Client: My target is a gamma-glutamylcyclotransferase family protein from Paenibacillus, and my binder is an antibody Fv.

Target: MRNEKTHLLFVYGTLRLGESNHGLLEGSRCAVPEACIEGTLVDTGYGYPAVRQGTGRVYGEIYEIDEETLRRIDALEDYYGPGDPRNLYERVQTTAGTDRGDIPVLAYVSDRFAGASPIPSGDWRQYRKAKTS

Starting Fv: VH: EVQLQQSGAELVKPGASVKLSCTASGFSLTSSYIHWVKQRPEQGLEWIGRIDTLNGKTKYDPKFQGKATITADTSSNSAYLQLSSLTSEDTAVYYCSRREFFSQNDYWGQGTLVTVSA VL: DIQMTQSPSSLSASLGGKVTITCKASQDILDALAWYQHKPGKGPRLLIHYASTSAPGIPSRFSGSGSGRDYSFSISNLEPEDIATYYCLQSLDGYTFGGGTKLEIK

Structure prediction before any mutation:
Amino acid sequence: MRNEKTHLLFVYGTLRLGESNHGLLEGSRCAVPEACIEGTLVDTGYGYPAVRQGTGRVYGEIYEIDEETLRRIDALEDYYGPGDPRNLYERVQTTAGTDRGDIPVLAYVSDRFAGASPIPSGDWRQYRKAKTS
Amino acid sequence: EVQLQQSGAELVKPGASVKLSCTASGFSLTSSYIHWVKQRPEQGLEWIGRIDTLNGKTKYDPKFQGKATITADTSSNSAYLQLSSLTSEDTAVYYCSRREFFSQNDYWGQGTLVTVSA
Amino acid sequence: DIQMTQSPSSLSASLGGKVTITCKASQDILDALAWYQHKPGKGPRLLIHYASTSAPGIPSRFSGSGSGRDYSFSISNLEPEDIATYYCLQSLDGYTFGGGTKLEIK
């Protein structure tokens, strides 16, 4: 029954449930509502976060998505292919930690925001709500 | 350099308990998943369980429920495996391990031999 | 619990040859599958993760493939240093190692 390509996407920013771009995941199943990846979460200063390499913990959610949804999210993230110099975010394969195990996921990460302020909690939704209070 | 250094070999009697250590150097155990793996002589690898050092939550293979207790102490940068009610079936080499998710590097301790002998 | 069935339990092959090892999971493990090399007196060495992605520094003659429940691992251009026991590992729900495959080179 599995003749279509399905991807697992880890989302940590504007694609999370209750965030501005979550509508792109409408119709996609939330496979894991609480997950984390390794990295340093930063506030880009433009109303969205990024993850760069680091040993911190970044919290988010895992969705099962099809190829059409993946292409739409690639466009949102300004991803044009592996290592393309135009990429704002790189789509990478990494591991998400969950209560049950270690799951391979796609994630959008970026080293382009080197001067951006770290978010120590690793939780964009918590951070964003604290800023608007 | 990232390393996991395990405590030395143990010779223990049946019915006793033993506590093995795994100390990290080159990184801090503040938000890591540390796994423990058993290998009996001439046998395959068996997963015992893991600990999330951030919050102390553990998950065990059902076979090791009640036998193994995994803990961590971030102040000593160490994880521990305690084995209780030892029998000859507990004679094995025990490994600790951590995988870096972003770099995909995988780190294993050198192993600790536990010998249970009357 | 997720069970992993690894075949064969042992292999014998010639230098420069190719071998293939398989693992079958009791359920779909969503590519949460790794391959390890283990030599006596050393800790296991990660070769392949996510079913098909090489770990850092691993030669391309080690390769993995498969999806769902069915996974394969191959070593091409066999070298004397490849004498070892090889294990698959699922990580979707806890860890489960396969039973292992002892590789000998004649």

Where does it sit?

Consultant: On several target strands and adjoining loops, including Glu38, Arg57 and the stretch from Gln93 to Pro104. Numbering runs sequentially along each chain. Every structure and outcome here is a computer prediction, not a measurement.

Client: What does heavy-chain Leu54 to Ile do?

Consultant: It performs about level with the parent sequence in silico, so Leu stays. Both side chains rest against target Arg57 from CDR-H2, which suggests the branching matters little.

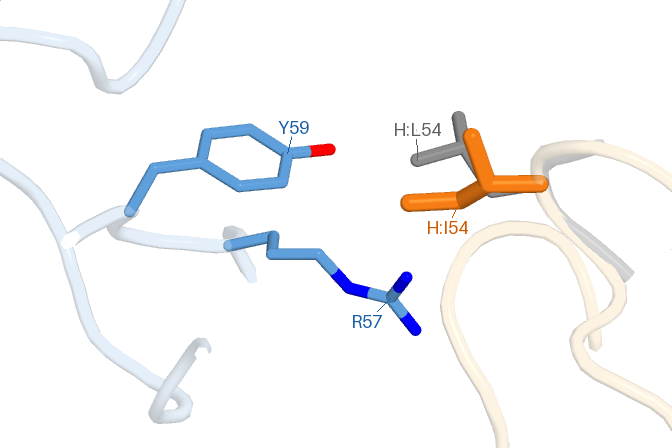
Heavy-chain Leu54 to Ile near target Arg57 and Tyr59, with the old side chain gray, the new one orange and target residues blue. Each close-up shows one of several predicted models, with close polar atoms joined by dashes; a bond that most other predictions lack is treated as absent in the text.

Client: And heavy-chain Ser32 to Asp, with light-chain Gly94 to Tyr and Tyr95 to Lys?

Consultant: This variant underperforms badly in silico and has no reliable pose. In the parent sequence, Ser32 grazes target Arg57, while in CDR-L3 Gly94 hydrogen-bonds backbone to backbone with target Arg100 and Tyr95 bonds to target Asp102. A bulky ring may not fit where glycine sits, though no substitution is isolated.

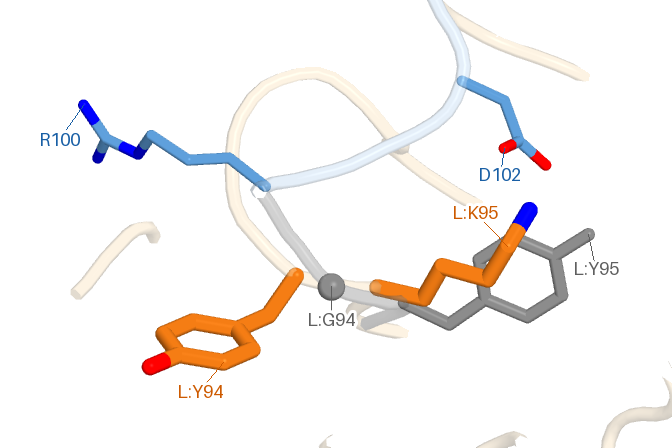
Light-chain Gly94 to Tyr and Tyr95 to Lys, overlaid on the parent pose near target Arg100 and Asp102.

Client: Heavy-chain Tyr33 to Asp, with light-chain Tyr50 to Arg and Ser91 to Arg?

Consultant: It falls far behind in silico, and its placement is uncertain. Tyr33 normally covers target Gly97, Tyr50 lies against target Gln93 and Pro104, and Ser91 bonds to target Asp102's backbone. Charged replacements may suit these snug contacts poorly.

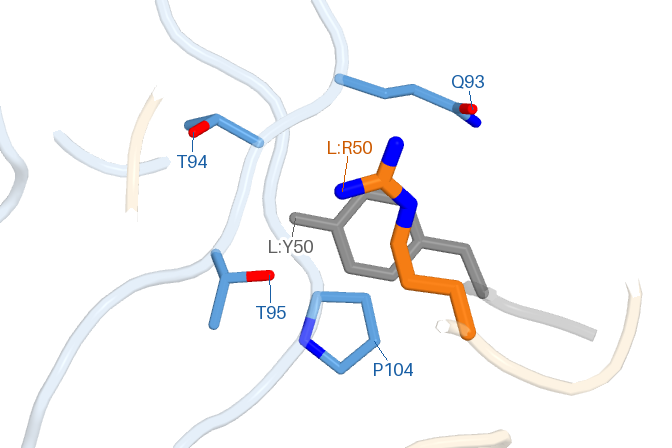
Light-chain Tyr50 to Arg near target Gln93 and Pro104.

Client: What about light-chain Asp93 to Asn?

Consultant: That underperforms in silico. Asp forms a salt bridge with target Arg100, which neutral Asn only brushes. Heavy-chain Arg50 also loses a bond to target Asp99's backbone, and gains elsewhere apparently fail to compensate.

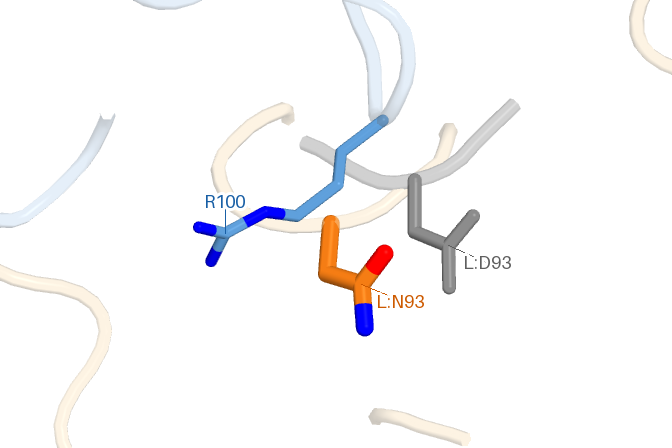
Light-chain Asp93 to Asn beside target Arg100.

Client: Heavy-chain Tyr33 to His, Asp52 to Tyr and Phe101 to Ile?

Consultant: The trio underperforms by a wide margin in silico, without a dependable pose. It removes Asp52's salt bridge to target Arg57 and alters Tyr33 over target Gly97. It also takes CDR-H3's Phe101 ring away from target Glu38, Thr95, Gly97 and Asp102. Any of these could matter.

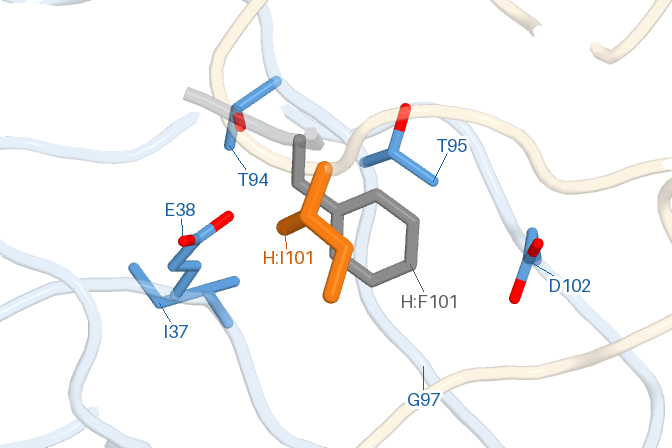
Heavy-chain Phe101 to Ile near target Glu38, Thr95 and Asp102.

Client: Heavy-chain Ser32 to Gly and Phe101 to Leu, plus light-chain Asp28 to Ser?

Consultant: In silico it underperforms severely, with no trustworthy placement. Ser32 and Asp28 have little or no target contact, so losing Phe101's flat ring is a plausible cause, although glycine could also loosen CDR-H1.

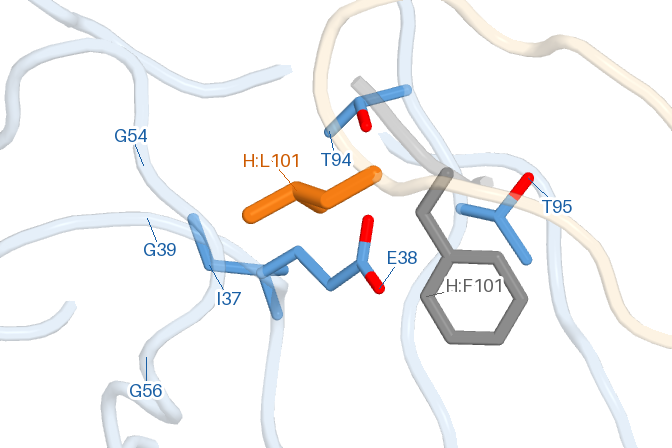
Heavy-chain Phe101 to Leu, overlaid on the parent pose near target Glu38, Thr94 and Thr95.

Client: Heavy-chain Arg50 to Ser and Phe101 to Tyr, with light-chain Gly94 to Ser?

Consultant: This variant does far worse in silico, and its pose is unresolved. Tyr keeps a ring, but Ser cannot reproduce Arg50's salt bridge to target Asp102 and is probably too short to reach the backbone of target Thr98 and Asp99. Gly94's backbone bond may suffer too.

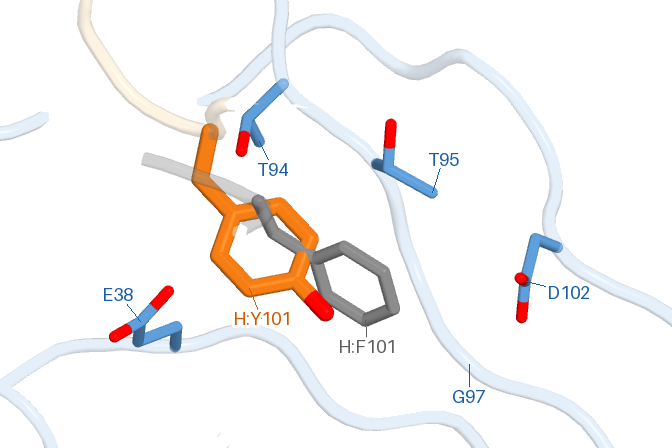
Heavy-chain Phe101 to Tyr near target Glu38, Gly97 and Asp102.

Client: Light-chain Leu92 to Ile and Asp93 to Leu?

Consultant: The pair underperforms heavily in silico, leaving no credible pose. Leu92 ordinarily meets target Ile103, and Ile changes that shape, while Leu at 93 offers target Arg100 no countercharge.

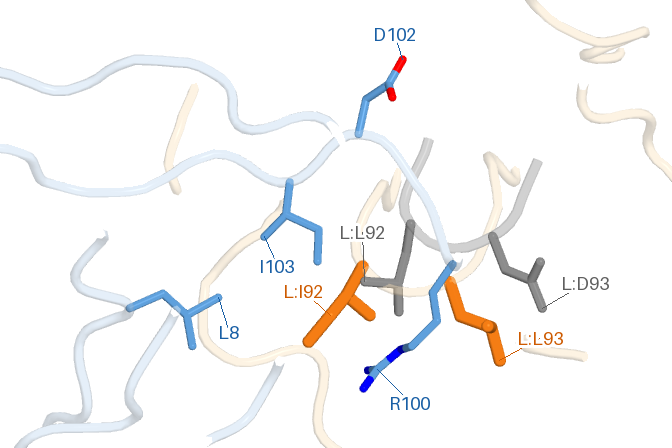
Light-chain Leu92 to Ile and Asp93 to Leu near target Arg100 and Ile103.

Client: Heavy-chain Leu54 to Tyr and Phe102 to Arg, with light-chain Asp93 to Arg?

Consultant: It trails far behind in silico and finds no convincing pose. Arg93 would face target Arg100 with like charge, Arg102 replaces a ring lying against target Gln53 and Val109, and Tyr54 adds bulk by target Arg57. Their effects cannot be separated.

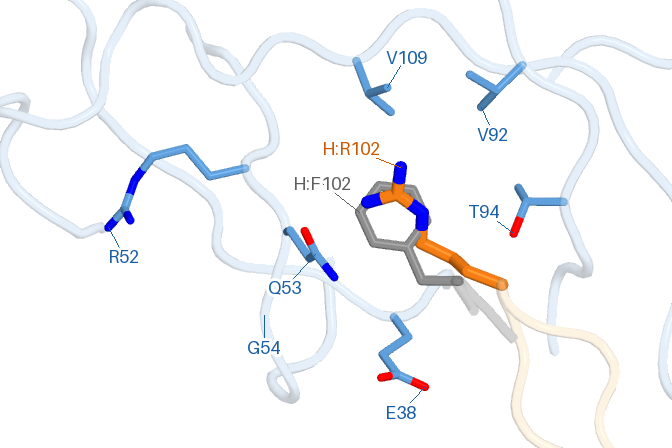
Heavy-chain Phe102 to Arg near target Gln53 and Val109.

Client: Light-chain Tyr95 to Lys alone?

Consultant: Even alone, it underperforms sharply in silico. Lys turns Tyr's hydrogen bond with target Asp102 into a salt bridge, but heavy-chain Arg50 loses its own bridge to that residue and its bond to target Asp99. The two positive charges seem to compete for one carboxylate.

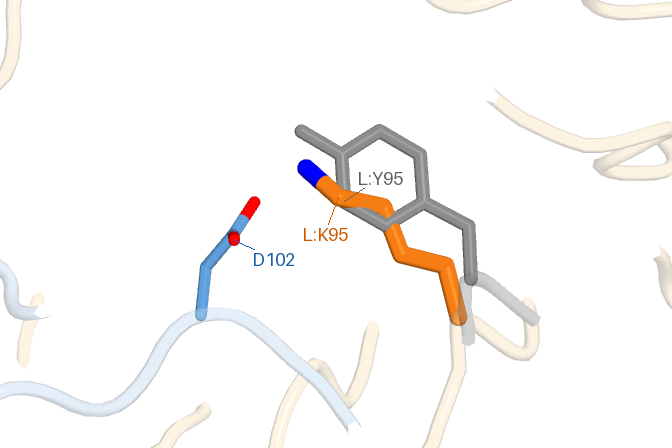
Light-chain Tyr95 to Lys beside target Asp102.

Client: Heavy-chain Ser31 to Lys and Phe102 to Val?

Consultant: This underperforms greatly in silico, with its position undetermined. Ser31 bonds to target Thr55 and Arg57, where Lys may meet repulsion, and Val probably covers less of target Gln53 and Val109 than Phe does.

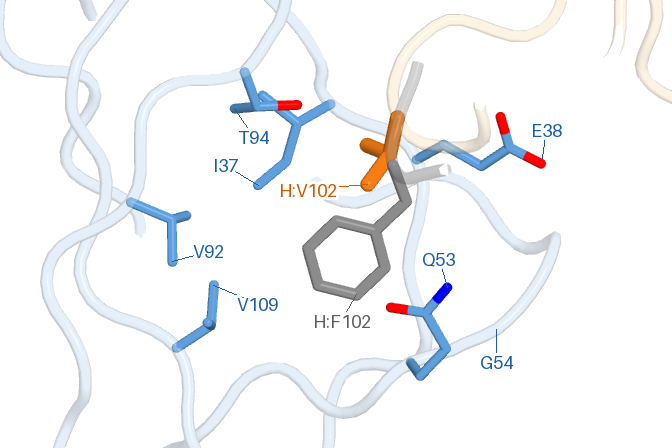
Heavy-chain Phe102 to Val near target Gln53 and Val109.

Client: Heavy-chain Phe102 to Trp with light-chain Tyr95 to Arg?

Consultant: It roughly ties in silico, so the parent sequence stands. Trp keeps Phe's contacts and adds target Val51 and Arg52. Arg95 bridges to target Asp102 while heavy-chain Arg50 loses that bridge, so a gain and a loss may be cancelling.

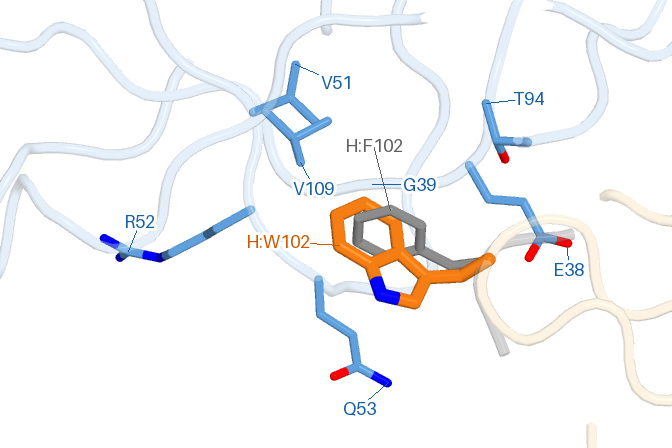
Heavy-chain Phe102 to Trp near target Val51, Arg52, Gln53 and Val109.

Client: Heavy-chain Tyr33 to Phe and Phe102 to Ser, with light-chain Tyr95 to Arg?

Consultant: That combination underperforms markedly in silico. Phe33 still covers target Gly97 and adds Asp102, but Ser102 abandons target Gln53 and Val109 and only skims Glu38. Arg95 hardly reaches target Asp102, and heavy-chain Arg50 again loses its bridge.

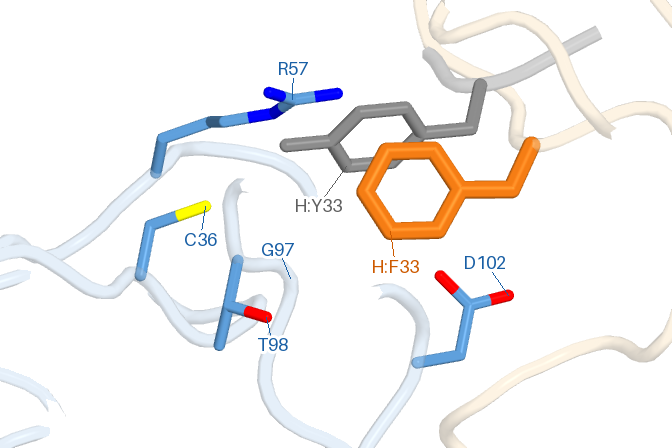
Heavy-chain Tyr33 to Phe near target Gly97 and Asp102.

Client: Heavy-chain Phe102 to Trp by itself?

Consultant: It outperforms in silico and becomes the parent sequence. Beyond target Gln53 and Val109, Trp reaches Glu38, Gly39, Val51 and Arg52, and its backbone bonds to Glu38. The broader ring appears to fill this surface better, outweighing a lost bond between light-chain Thr53 and target Gln93. This also suggests that light-chain Arg95 offsets the benefit when the two are paired.

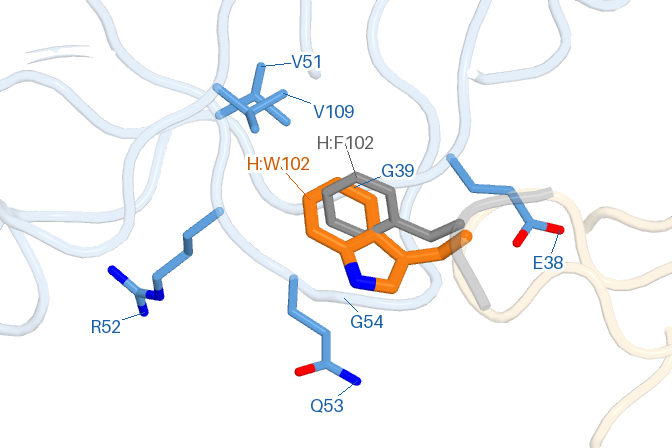
Heavy-chain Phe102 to Trp near target Glu38, Gly39, Arg52 and Val109.

Client: Heavy-chain Arg99 to Lys, with light-chain Ser91 to Thr and Leu92 to Phe?

Consultant: Together they outperform the parent sequence in silico, and all three carry forward. Thr91 preserves the bonds to target Asp102, Phe92 takes over against target Ile103, and position 99 stays marginal. Light-chain Asp93 regains its bridge to target Arg100 and light-chain Tyr95 meets target Gly101, while heavy-chain Tyr33 and Arg50 shed some contact. CDR-L3 may sit better, but no single substitution earns the credit.

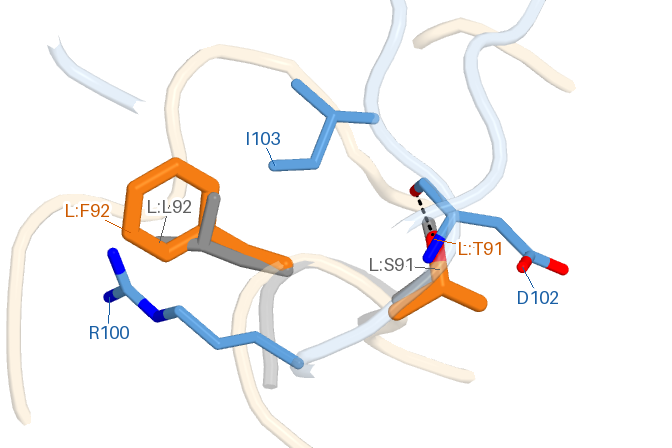
Light-chain Ser91 to Thr and Leu92 to Phe near target Arg100, Asp102 and Ile103.

Client: Heavy-chain Arg50 to Asn and Leu54 to Glu, with light-chain Thr91 to Met?

Consultant: This variant underperforms steeply in silico. Glu54 gains a salt bridge to target Arg57, but Asn50 loses the bridge to target Asp102, and Met91 trades its bonds there for contact with target Pro104. Heavy-chain Phe101 and Trp102 also lose their backbone bonds to target Glu38. Those losses probably outweigh the new charge pair.

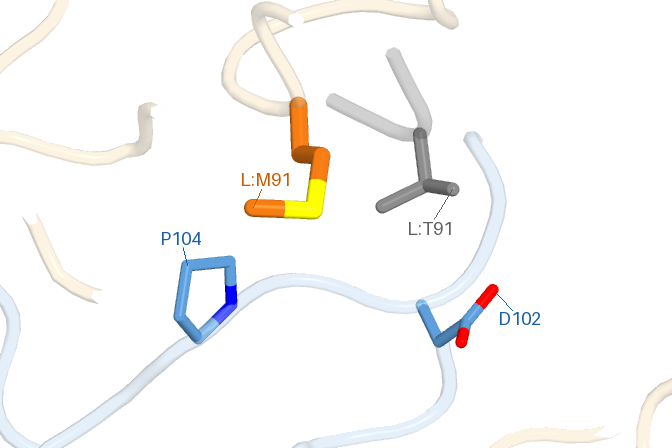
Light-chain Thr91 to Met near target Asp102 and Pro104.

Client: Heavy-chain Leu54 to Val and light-chain Leu30 to Phe?

Consultant: The pair outperforms in silico and is kept. Val54 still meets target Arg57, while Phe30 in CDR-L1 extends from target Leu8 to Glu64, and heavy-chain Tyr33 returns to target Gly97. The wider coverage may help, though neither substitution is isolated. Light-chain Asp93 loses its salt bridge, so that pairing looks dispensable here.

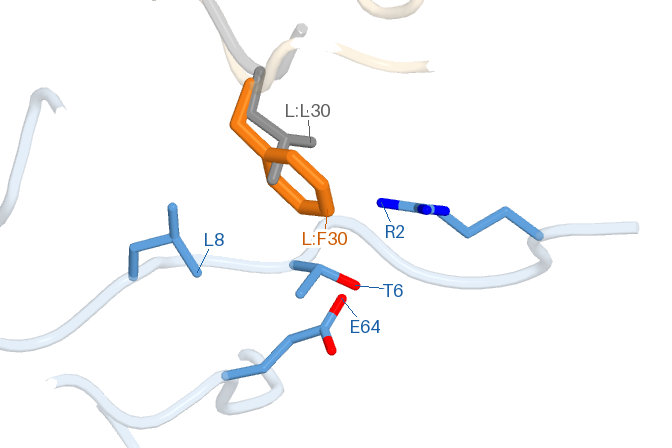
Light-chain Leu30 to Phe near target Leu8 and Glu64.

Client: Which design is best overall?

Consultant: That one, which far outperforms the start in silico with a confidently predicted interface. It carries heavy-chain Val54, Lys99 and Trp102, and light-chain Phe30, Thr91 and Phe92.

Final Fv: VH: EVQLQQSGAELVKPGASVKLSCTASGFSLTSSYIHWVKQRPEQGLEWIGRIDTVNGKTKYDPKFQGKATITADTSSNSAYLQLSSLTSEDTAVYYCSRKEFWSQNDYWGQGTLVTVSA VL: DIQMTQSPSSLSASLGGKVTITCKASQDIFDALAWYQHKPGKGPRLLIHYASTSAPGIPSRFSGSGSGRDYSFSISNLEPEDIATYYCLQTFDGYTFGGGTKLEIK

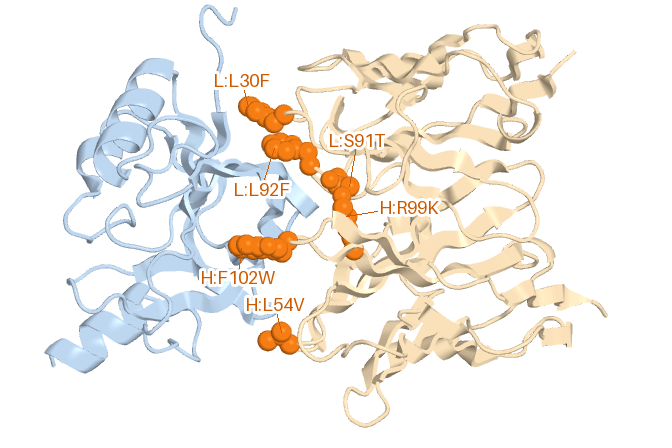
The final complex, with the target pale blue, the binder pale orange and side chains that differ from the start as orange spheres.

Client: So what does this target want?

Consultant: The predictions favor broad rings on the target's strands, most clearly heavy-chain Trp102 across Glu38, Arg52, Gln53 and Val109. Heavy-chain Phe101 and Tyr33 and light-chain Phe30, Tyr50 and Phe92 fit that pattern, though none is tested alone.

Target Asp102 appears to be the polar anchor, best served by heavy-chain Arg50, neutral light-chain Tyr95 and a small hydroxyl side chain at light-chain 91. Target Arg57 suits heavy-chain Asp52 and an aliphatic residue at heavy-chain 54, while near target Arg100 the predictions favor keeping light-chain Asp93 and Gly94. They argue against a rival positive charge at light-chain 95, shrinking heavy-chain 102, and giving up backbone hydrogen bonds for a new salt bridge.